# An antibody Fv against a Streptomyces anti-anti-sigma factor

Target, an anti-anti-sigma factor from an unclassified Streptomyces: MTDAPPARILRLSSTLIGPDALKITVRGELDVDSAPEFQDAVAEQLTAHAGLRSLHVDCGGLALCDSMGLSALLMVHRRTSTLGVRLHLEERPPALDRLLTVTGTLEHLTAPPVPPRLPLH

Starting Fv, numbered sequentially along each chain: VH: EVKLVESGGGLVQPGGSLSLSCAASGFTFSNYYMTWVRQPPGKALEWLALIKSEANGETTEYSASVKGRFTISRDNSQSILYLQMNALRAEDSATYYCTRSSLLESKYDYWGQGTTLTVSS VL: DIQMTQSPASLSVSVGETVTITCRATKNIRERLAWYQQKQGRSPQLLVYAADELADGVPSRFSGSGSGTQFSLRINSLQSEDFGNYYCQHHSYLRSTFGGGTKLEIK

The two are predicted to dock like this:
């Protein structure tokens, strides 16, 4: 079995894992240079797969996630929550788990979507 | 098969205007960022402009050399990319290429054959 | 702004030789670099992306390497169809910068 080394450039691939569940596999570094492209790429996937109930982000190939990467994950969570899509961050490397735990964001990023709020005036 | 075909080049006087087209086929045009690149005779390639995919709002970006004079746009229903060029100068004389951009992988994987603009008194 | 410097500007070599073309970035760009080949009278074609990933259909005699600010394109056992111009390119999110090019000529 041959494992590919972690890519330093951020890469995404996607596969439907159910009729309303999409898996996105992330490899490489998520930081200030790649965070905007990551957000754009996820937006494209959510638009291409209308009616999803869940989005599964496989973080196993994530070589780096800094504070800008965390900000991108929070923005993705905001987008999925607005759409009523459950975000799952899977295969999180220990460094990512530590970042999410220390910043207090783990529960927020892994909790079920809240029901839509009443419209604001 | 992916195909890009530019047209609309010609001879224009300084200060004039011209619109270029790029007909796309063989892929889902609206899902891709699209780019114009030019090449003056005997000189290097020069990036000009990019337009985002439909999912990301079709927002645009321009090089300093053409900002304010050139407008990139797209018709996703016809799969056509446009470049409106105004206030043309002699230094705008070049072969103009359209190319398809891959988000995250930072590459231009398919190019048209080019269309040539000559700006001359 | 990030600028890309290619060297040499031109190179005269014989079929069968091995050549290396270099590209230097003014800032750390990681592996965000592509190489293009442009034959006389033709449009550019992608050879390498992500510094070392060979594009589909590109012969294995081409290889890319480098990271950070220093990058190379290597052509082993040069063939007659390999003569032409070569460009490196960096793509920073929505903006792109090309190197000045390297002209590869038959000796």
């Amino acid at each position: 079995m041959t494992d590919a080394p972690p890519a330093r450039i951020l890469r995404l691939s996607s596969t439907l894992i159910g009729p309303d569940a999409l898996k996105i596999t992330v490899r490489g570094e998520l930081d200030v240079d790649s965070a905007p492209e990551f957000q754009d790429a996820v937006a494209e996937q959510l638009t291409a797969h209308a009616g999803l109930r869940s989005l599964h982000v496989d973080c196993g190939g994530l070589a780096l996630c800094d504070s800008m990467g965390l900000s991108a994950l929070l923005m993705v969570h905001r987008r999925t929550s607005t759409l009523g899509v459950r975000l799952h961050l899977e295969e999180r490397p220990p460094a990512l788990d530590r970042l999410l735990t220390v910043t207090g964001t783990l529960e927020h990023l892994t909790a079920p979507p809240v029901p839509p709020r009443l419209p604001l005036h | 098969e992916v195909k890009l075909v530019e047209s609309g080049g010609g001879l224009v006087q300084p200060g004039g205007s011209l619109s270029l087209s790029c007909a796309a086929s063989g892929f889902t045009f609206s899902n891709y960022y699209m780019t114009w690149v030019r090449q003056p005779p005997g000189k290097a390639l020069e990036w000009l402009a990019l337009i985002k995919s439909e999912a990301n709002g079709e927002t645009t970006e321009y090089s300093a050399s053409v900002k304010g004079r050139f407008t990139i746009s797209r018709d996703n229903s016809q799969s056509i990319l446009y470049l409106q060029m105004n206030a043309l100068r002699a230094e705008d004389s070049a072969t103009y290429y359209c190319t398809r951009s891959s988000l995250l992988e930072s590459k231009y994987d398919y190019w048209g054959q080019g269309t040539t603009l000559t700006v001359s008194s | 702004d990030i600028q890309m410097t290619q060297s040499p500007a031109s190179l005269s070599v014989s079929v069968g030789e091995t050549v290396t073309i270099t590209c230097r970035a003014t800032k750390n760009i990681r592996e965000r670099l592509a190489w293009y080949q442009q034959k006389q009278g033709r449009s550019p074609q992608l050879l390498v992306y992500a510094a070392d990933e060979l594009a589909d259909g590109v012969p294995s005699r081409f290889s890319g390497s480098g990271s950070g600010t220093q990058f190379s394109l290597r052509i082993n056992s040069l063939q007659s169809e390999d003569f032409g111009n070569y460009y490196c390119q960096h793509h920073s999110y929505l903006r792109s910068t090309f190197g000045g090019g390297t002209k590869l000529e038959i000796k």

All structures and effects on binding described here were computed, and none was confirmed by experiment.

## The light-chain loops and the target's acidic patches

The first mutant, light R30H+A50G+E53P, had weaker predicted binding than the starting Fv, which remained the working design. Light Arg30 had formed salt bridges with the target's Glu29, Asp31 and Asp33, and light Glu53 had paired with target Arg11. In a shifted pose, the histidine lay against target Pro6, Ile9 and Arg11, hydrogen-bonding to the last. Pro53 made no stable contact, and neither did Gly50, although the alanine had only grazed the target. The loss of complementary charges is a plausible cause, but no single mutation can be blamed from this mutant.

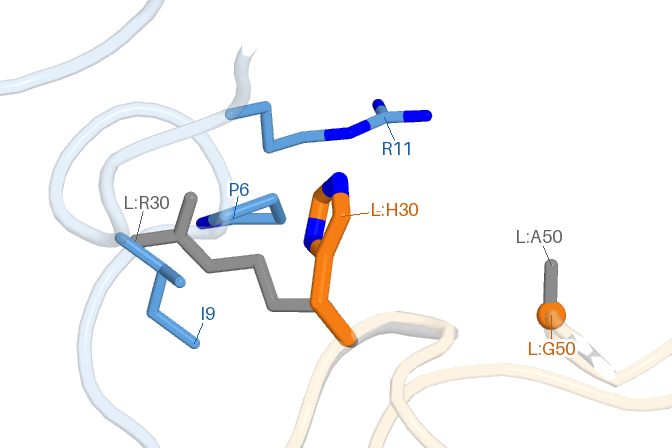
Light R30H and A50G near target Pro6, Ile9 and Arg11, with the old binder laid onto the new pose, old side chains in gray, new ones in orange and target residues in blue. Here and below, any dashes link polar atoms that lie close in one sampled model; the text counts only contacts that most of the models share.

With heavy Y33V+N56Y and light R32L together, computed binding went down sharply. Heavy Tyr33 had hydrogen-bonded to Asp40 on a target helix, and heavy Asn56 to that residue's backbone and to target Glu44. Light Arg32 had rested on target Ile9 and Asp33. The mutant could not be placed reliably on the target, so its contacts are unknown, though valine could not have replaced the tyrosine's hydroxyl.

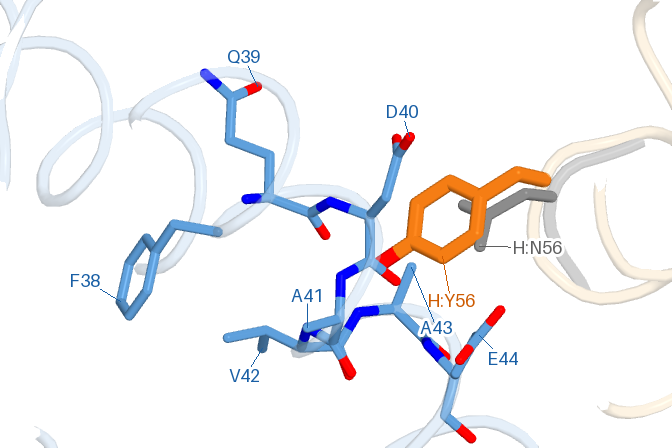
Heavy N56Y, with the mutant laid onto the earlier design's pose beside target residues Phe38 to Glu44.

## CDR-H3 and CDR-H2 along the target helix

Heavy L104A was predicted to diminish binding. This CDR-H3 leucine had packed against target Leu10, Leu12 and Glu37, with a backbone hydrogen bond to Glu37. Alanine kept only the contact with Leu12, suggesting that a methyl group was too small to fill the space between the target's strand and helix.

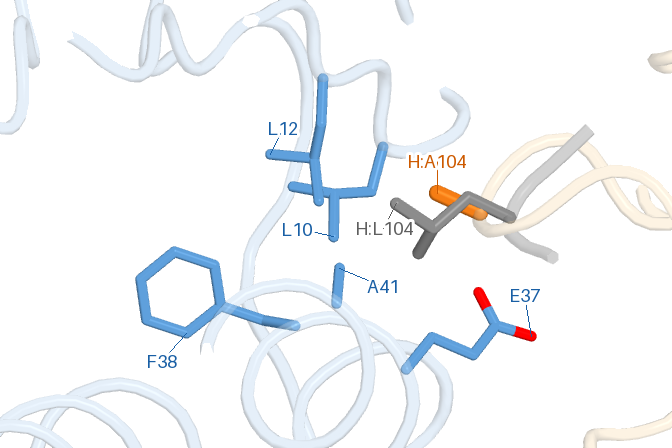
Heavy L104A among target Leu10, Leu12, Glu37, Phe38 and Ala41.

Predicted binding was also reduced by heavy N56T, in CDR-H2. Threonine still touched target Asp40, but the hydrogen bonds to its backbone and to target Glu44 were gone. The shorter, branched side chain probably could not put a donor where the asparagine amide had been.

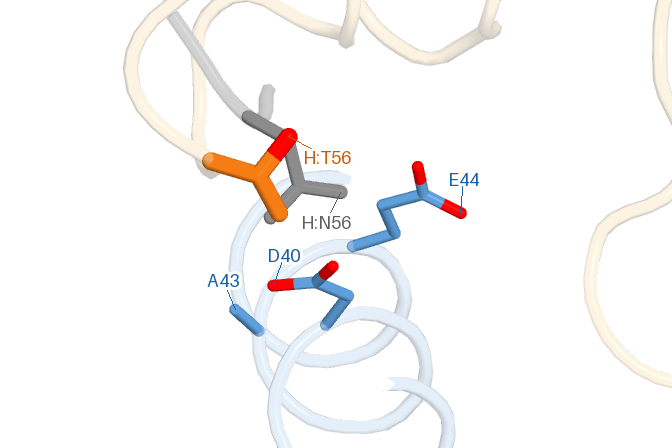
Heavy N56T beside target Asp40, Ala43 and Glu44.

Heavy L103N made predicted binding weaker. The leucine had lain over target Asp40 and Ala41, whereas asparagine touched and hydrogen-bonded to target Glu44. Neighbouring heavy Leu104 also came off target Leu10. A new polar contact apparently did not make up for the lost nonpolar cover on the helix.

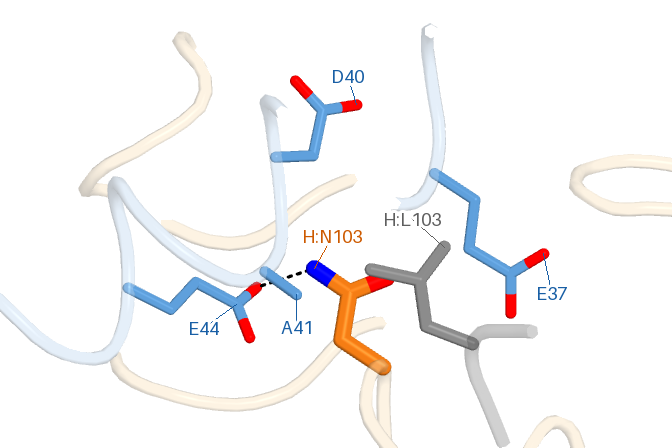
Heavy L103N with target Glu37, Asp40, Ala41 and Glu44.

Combining heavy S53T+N56D with light R32Y was predicted to diminish binding greatly. Heavy Ser53 had hydrogen-bonded to target Glu44, which threonine merely touched. Heavy Asp56 lost the amide's hydrogen bonds and brought a negative charge close to target Asp40 and Glu44. Light Tyr32 kept the contact with target Ile9 but not Asp33. Charge repulsion is the obvious suspect, although the mutations were not tested separately.

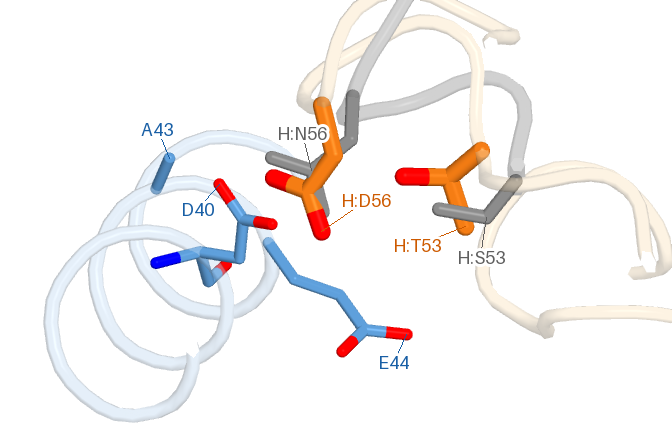
Heavy N56D and S53T facing target Asp40, Ala43 and Glu44.

For heavy S53K, predicted binding was much weaker. A lysine might seem a natural partner for target Glu44, but the mutant yielded no trustworthy pose. One possibility is that the site, which had suited a small serine hydroxyl, had no room for a long side chain, whatever its charge.

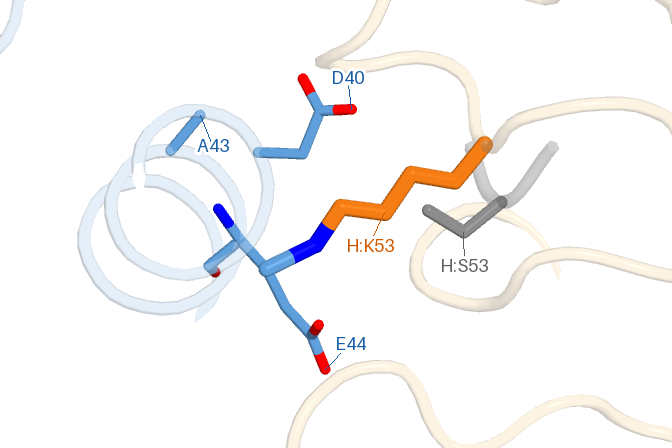
Heavy S53K near target Asp40, Ala43 and Glu44.

Computed binding went down steeply with heavy N56S. Serine kept the contact with target Asp40 and the hydrogen bond to Glu44, but lost the bond to the Asp40 backbone. Heavy Leu104 also slipped off target Leu10 and Glu37. Threonine and aspartate had missed the same backbone bond, which suggests it was the asparagine's key contribution. The local contacts did not explain why serine fared worse than threonine.

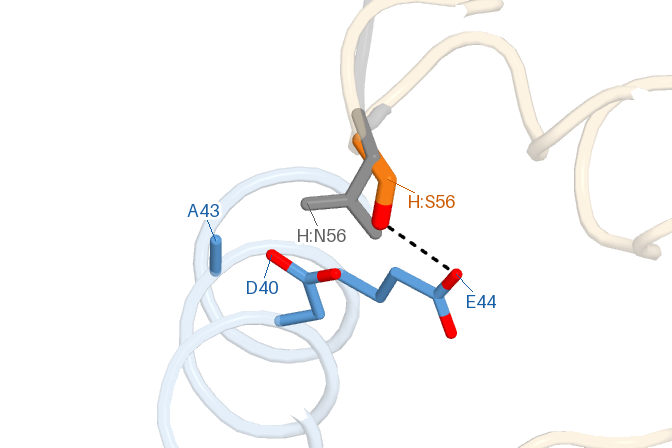
Heavy N56S next to target Asp40, Ala43 and Glu44.

## CDR-L1 and the target's acidic loop

On its own, light R30H reduced predicted binding. Histidine gave up the salt bridges with target Glu29, Asp31 and Asp33 and settled on target Ala7 and Ile9. The pose moved, and heavy Asn56 lost its bond to target Glu44. Being shorter and mostly neutral, histidine was probably a poor match for a cluster of carboxylates.

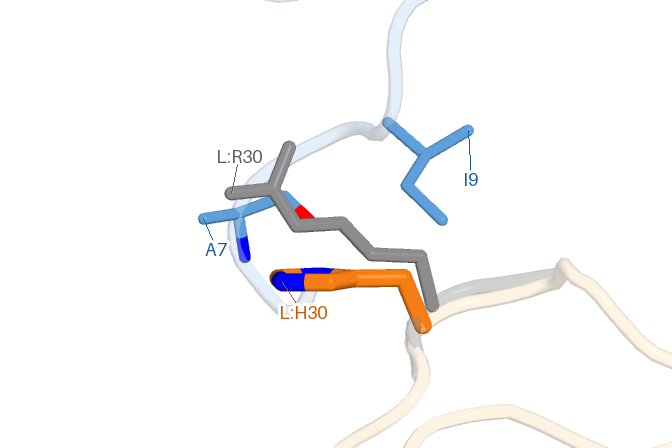
Light R30H by target Ala7 and Ile9, with the old binder laid onto the new pose.

Heavy K107R with light R30K+H91R improved predicted binding, and this mutant became the working design. Light Lys30 kept a salt bridge to target Asp31 and packed against target Arg8 and Ile9. Light Glu31 gained a hydrogen bond to the Ile9 backbone, while heavy Leu104 left target Leu10 and Glu37. Neither heavy position 107 nor light position 91 had a persistent target contact before or after. Added positive charge may have suited this acidic surface, but the gain could not be assigned to any one mutation.

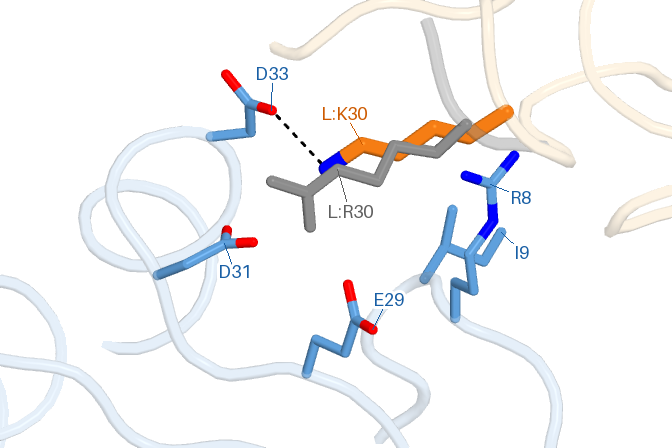
Light R30K with target Arg8, Ile9, Glu29, Asp31 and Asp33.

## The heavy chain around target Glu44

Against the new working design, heavy Y33R+S53Y+L103D showed greatly reduced predicted binding. Heavy Arg33 formed a salt bridge with target Glu44 but gave up the tyrosine's hydrogen bond and packing with target Asp40. Heavy Tyr53 bonded to Glu44, as serine had, and also to the Asp40 backbone, while heavy Asn56 lost its own bond there. Where heavy Leu103 had covered target Glu37, Asp40 and Ala41, aspartate only brushed Glu44. The new polar contacts were seemingly outweighed by lost packing and an extra carboxylate facing an acidic helix.

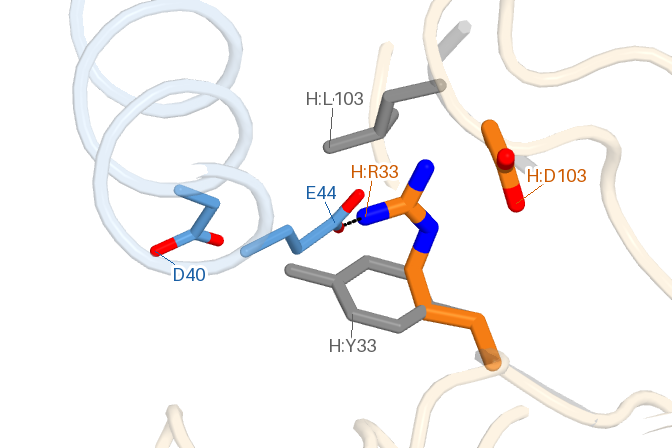
Heavy L103D and Y33R near target Asp40 and Glu44, with the old binder laid onto the new pose.

Heavy S101L was predicted to boost binding and was carried into the working design. Neither serine nor leucine at this CDR-H3 position made lasting contact with the target. Elsewhere, heavy Leu103 gained packing on target Glu44, heavy Leu104 on Ser14 and light Glu53 on Arg11, while light Glu31 lost its salt bridge to target Arg8. The effect was presumably indirect, perhaps through leucine supporting the loop in a better-fitting shape.

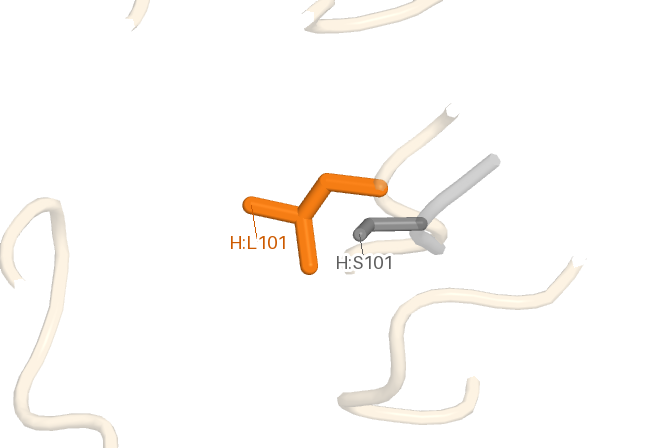
Heavy S101L, with no target residue close enough to be drawn.

With heavy S53L, predicted binding was far weaker. Serine had both touched and hydrogen-bonded to target Glu44, whereas leucine hardly reached it. Heavy Tyr33 also lost its packing on Glu44, and heavy Asn56 lost both its packing and its backbone bond at target Asp40. As with lysine, a larger residue here seemed to unsettle more than its own contact.

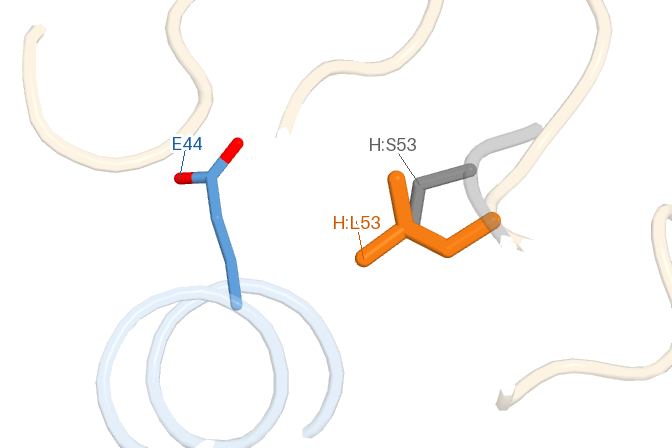
Heavy S53L beside target Glu44.

Computed binding went down with heavy L104T, leaving the working design as it was. By this stage the leucine packed against target Leu12, Ser13, Ser14 and Gln45. Threonine still touched Leu12 and Ser13 and added hydrogen bonds to target Glu44 and Gln45. However, heavy Ser53 lost its bond to Glu44, and heavy Tyr33 and Leu103 lost their packing on it. Together with the alanine mutant, this suggested a need for nonpolar bulk that hydrogen bonds could not replace.

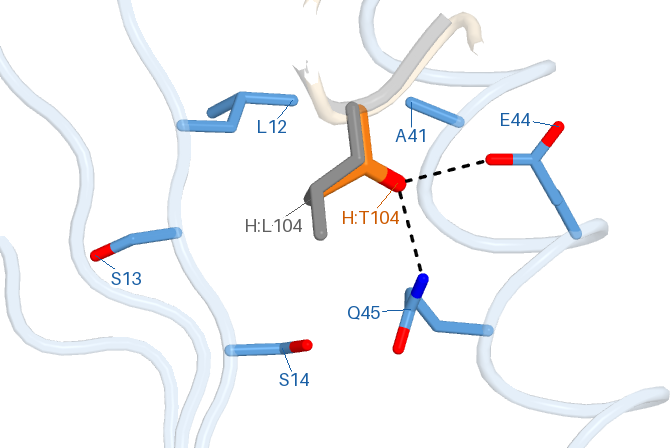
Heavy L104T among target Leu12, Ser13, Ser14, Ala41, Glu44 and Gln45.

## The interface as a whole

The best design carried heavy S101L+K107R and light R30K+H91R. Its predicted binding was much stronger than that of the starting Fv, and its interface was modelled with confidence.

Final Fv: VH: EVKLVESGGGLVQPGGSLSLSCAASGFTFSNYYMTWVRQPPGKALEWLALIKSEANGETTEYSASVKGRFTISRDNSQSILYLQMNALRAEDSATYYCTRLSLLESRYDYWGQGTTLTVSS VL: DIQMTQSPASLSVSVGETVTITCRATKNIKERLAWYQQKQGRSPQLLVYAADELADGVPSRFSGSGSGTQFSLRINSLQSEDFGNYYCQHRSYLRSTFGGGTKLEIK

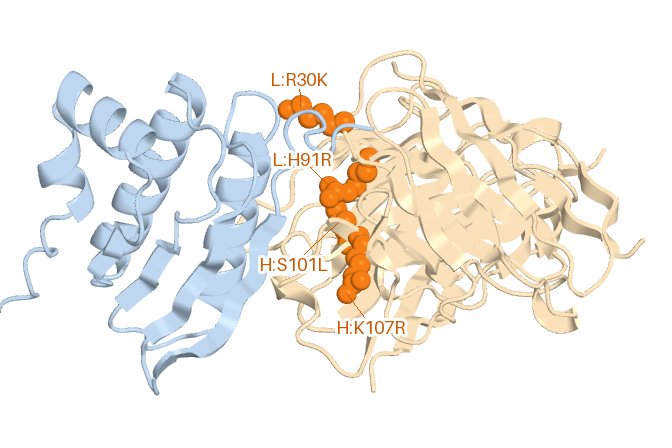
The whole final complex, with the target in pale blue, the binder in pale orange and side chains that differ from the start as orange spheres.

The predictions favored a binder that met the target's acidic helix with well-placed hydrogen-bond donors and positive charges. Target Asp40 was central, engaging heavy Tyr33, Lys52 and light Tyr93 as well as heavy Asn56, which reached its backbone. Target Glu44 was best served by the small hydroxyl of heavy Ser53. In the final model, light Arg91 also formed a salt bridge with target Glu37.

In CDR-H3, the predictions favored leucines: heavy Leu103 over the helix, Leu104 reaching the target strand from Leu12 to Ser14, and Leu101 away from direct contact. On the light chain, they favored a long, positive side chain at position 30 for target Glu29 and Asp31, and the best design retained light Glu53 opposite target Arg11.

The changes to avoid, on these predictions, were larger residues at heavy 53, loss of the amide at heavy 56, smaller or polar residues at heavy 103 and 104, and histidine at light 30. New carboxylates facing target Asp40 and Glu44 also looked unfavorable, although they were only tested alongside other mutations.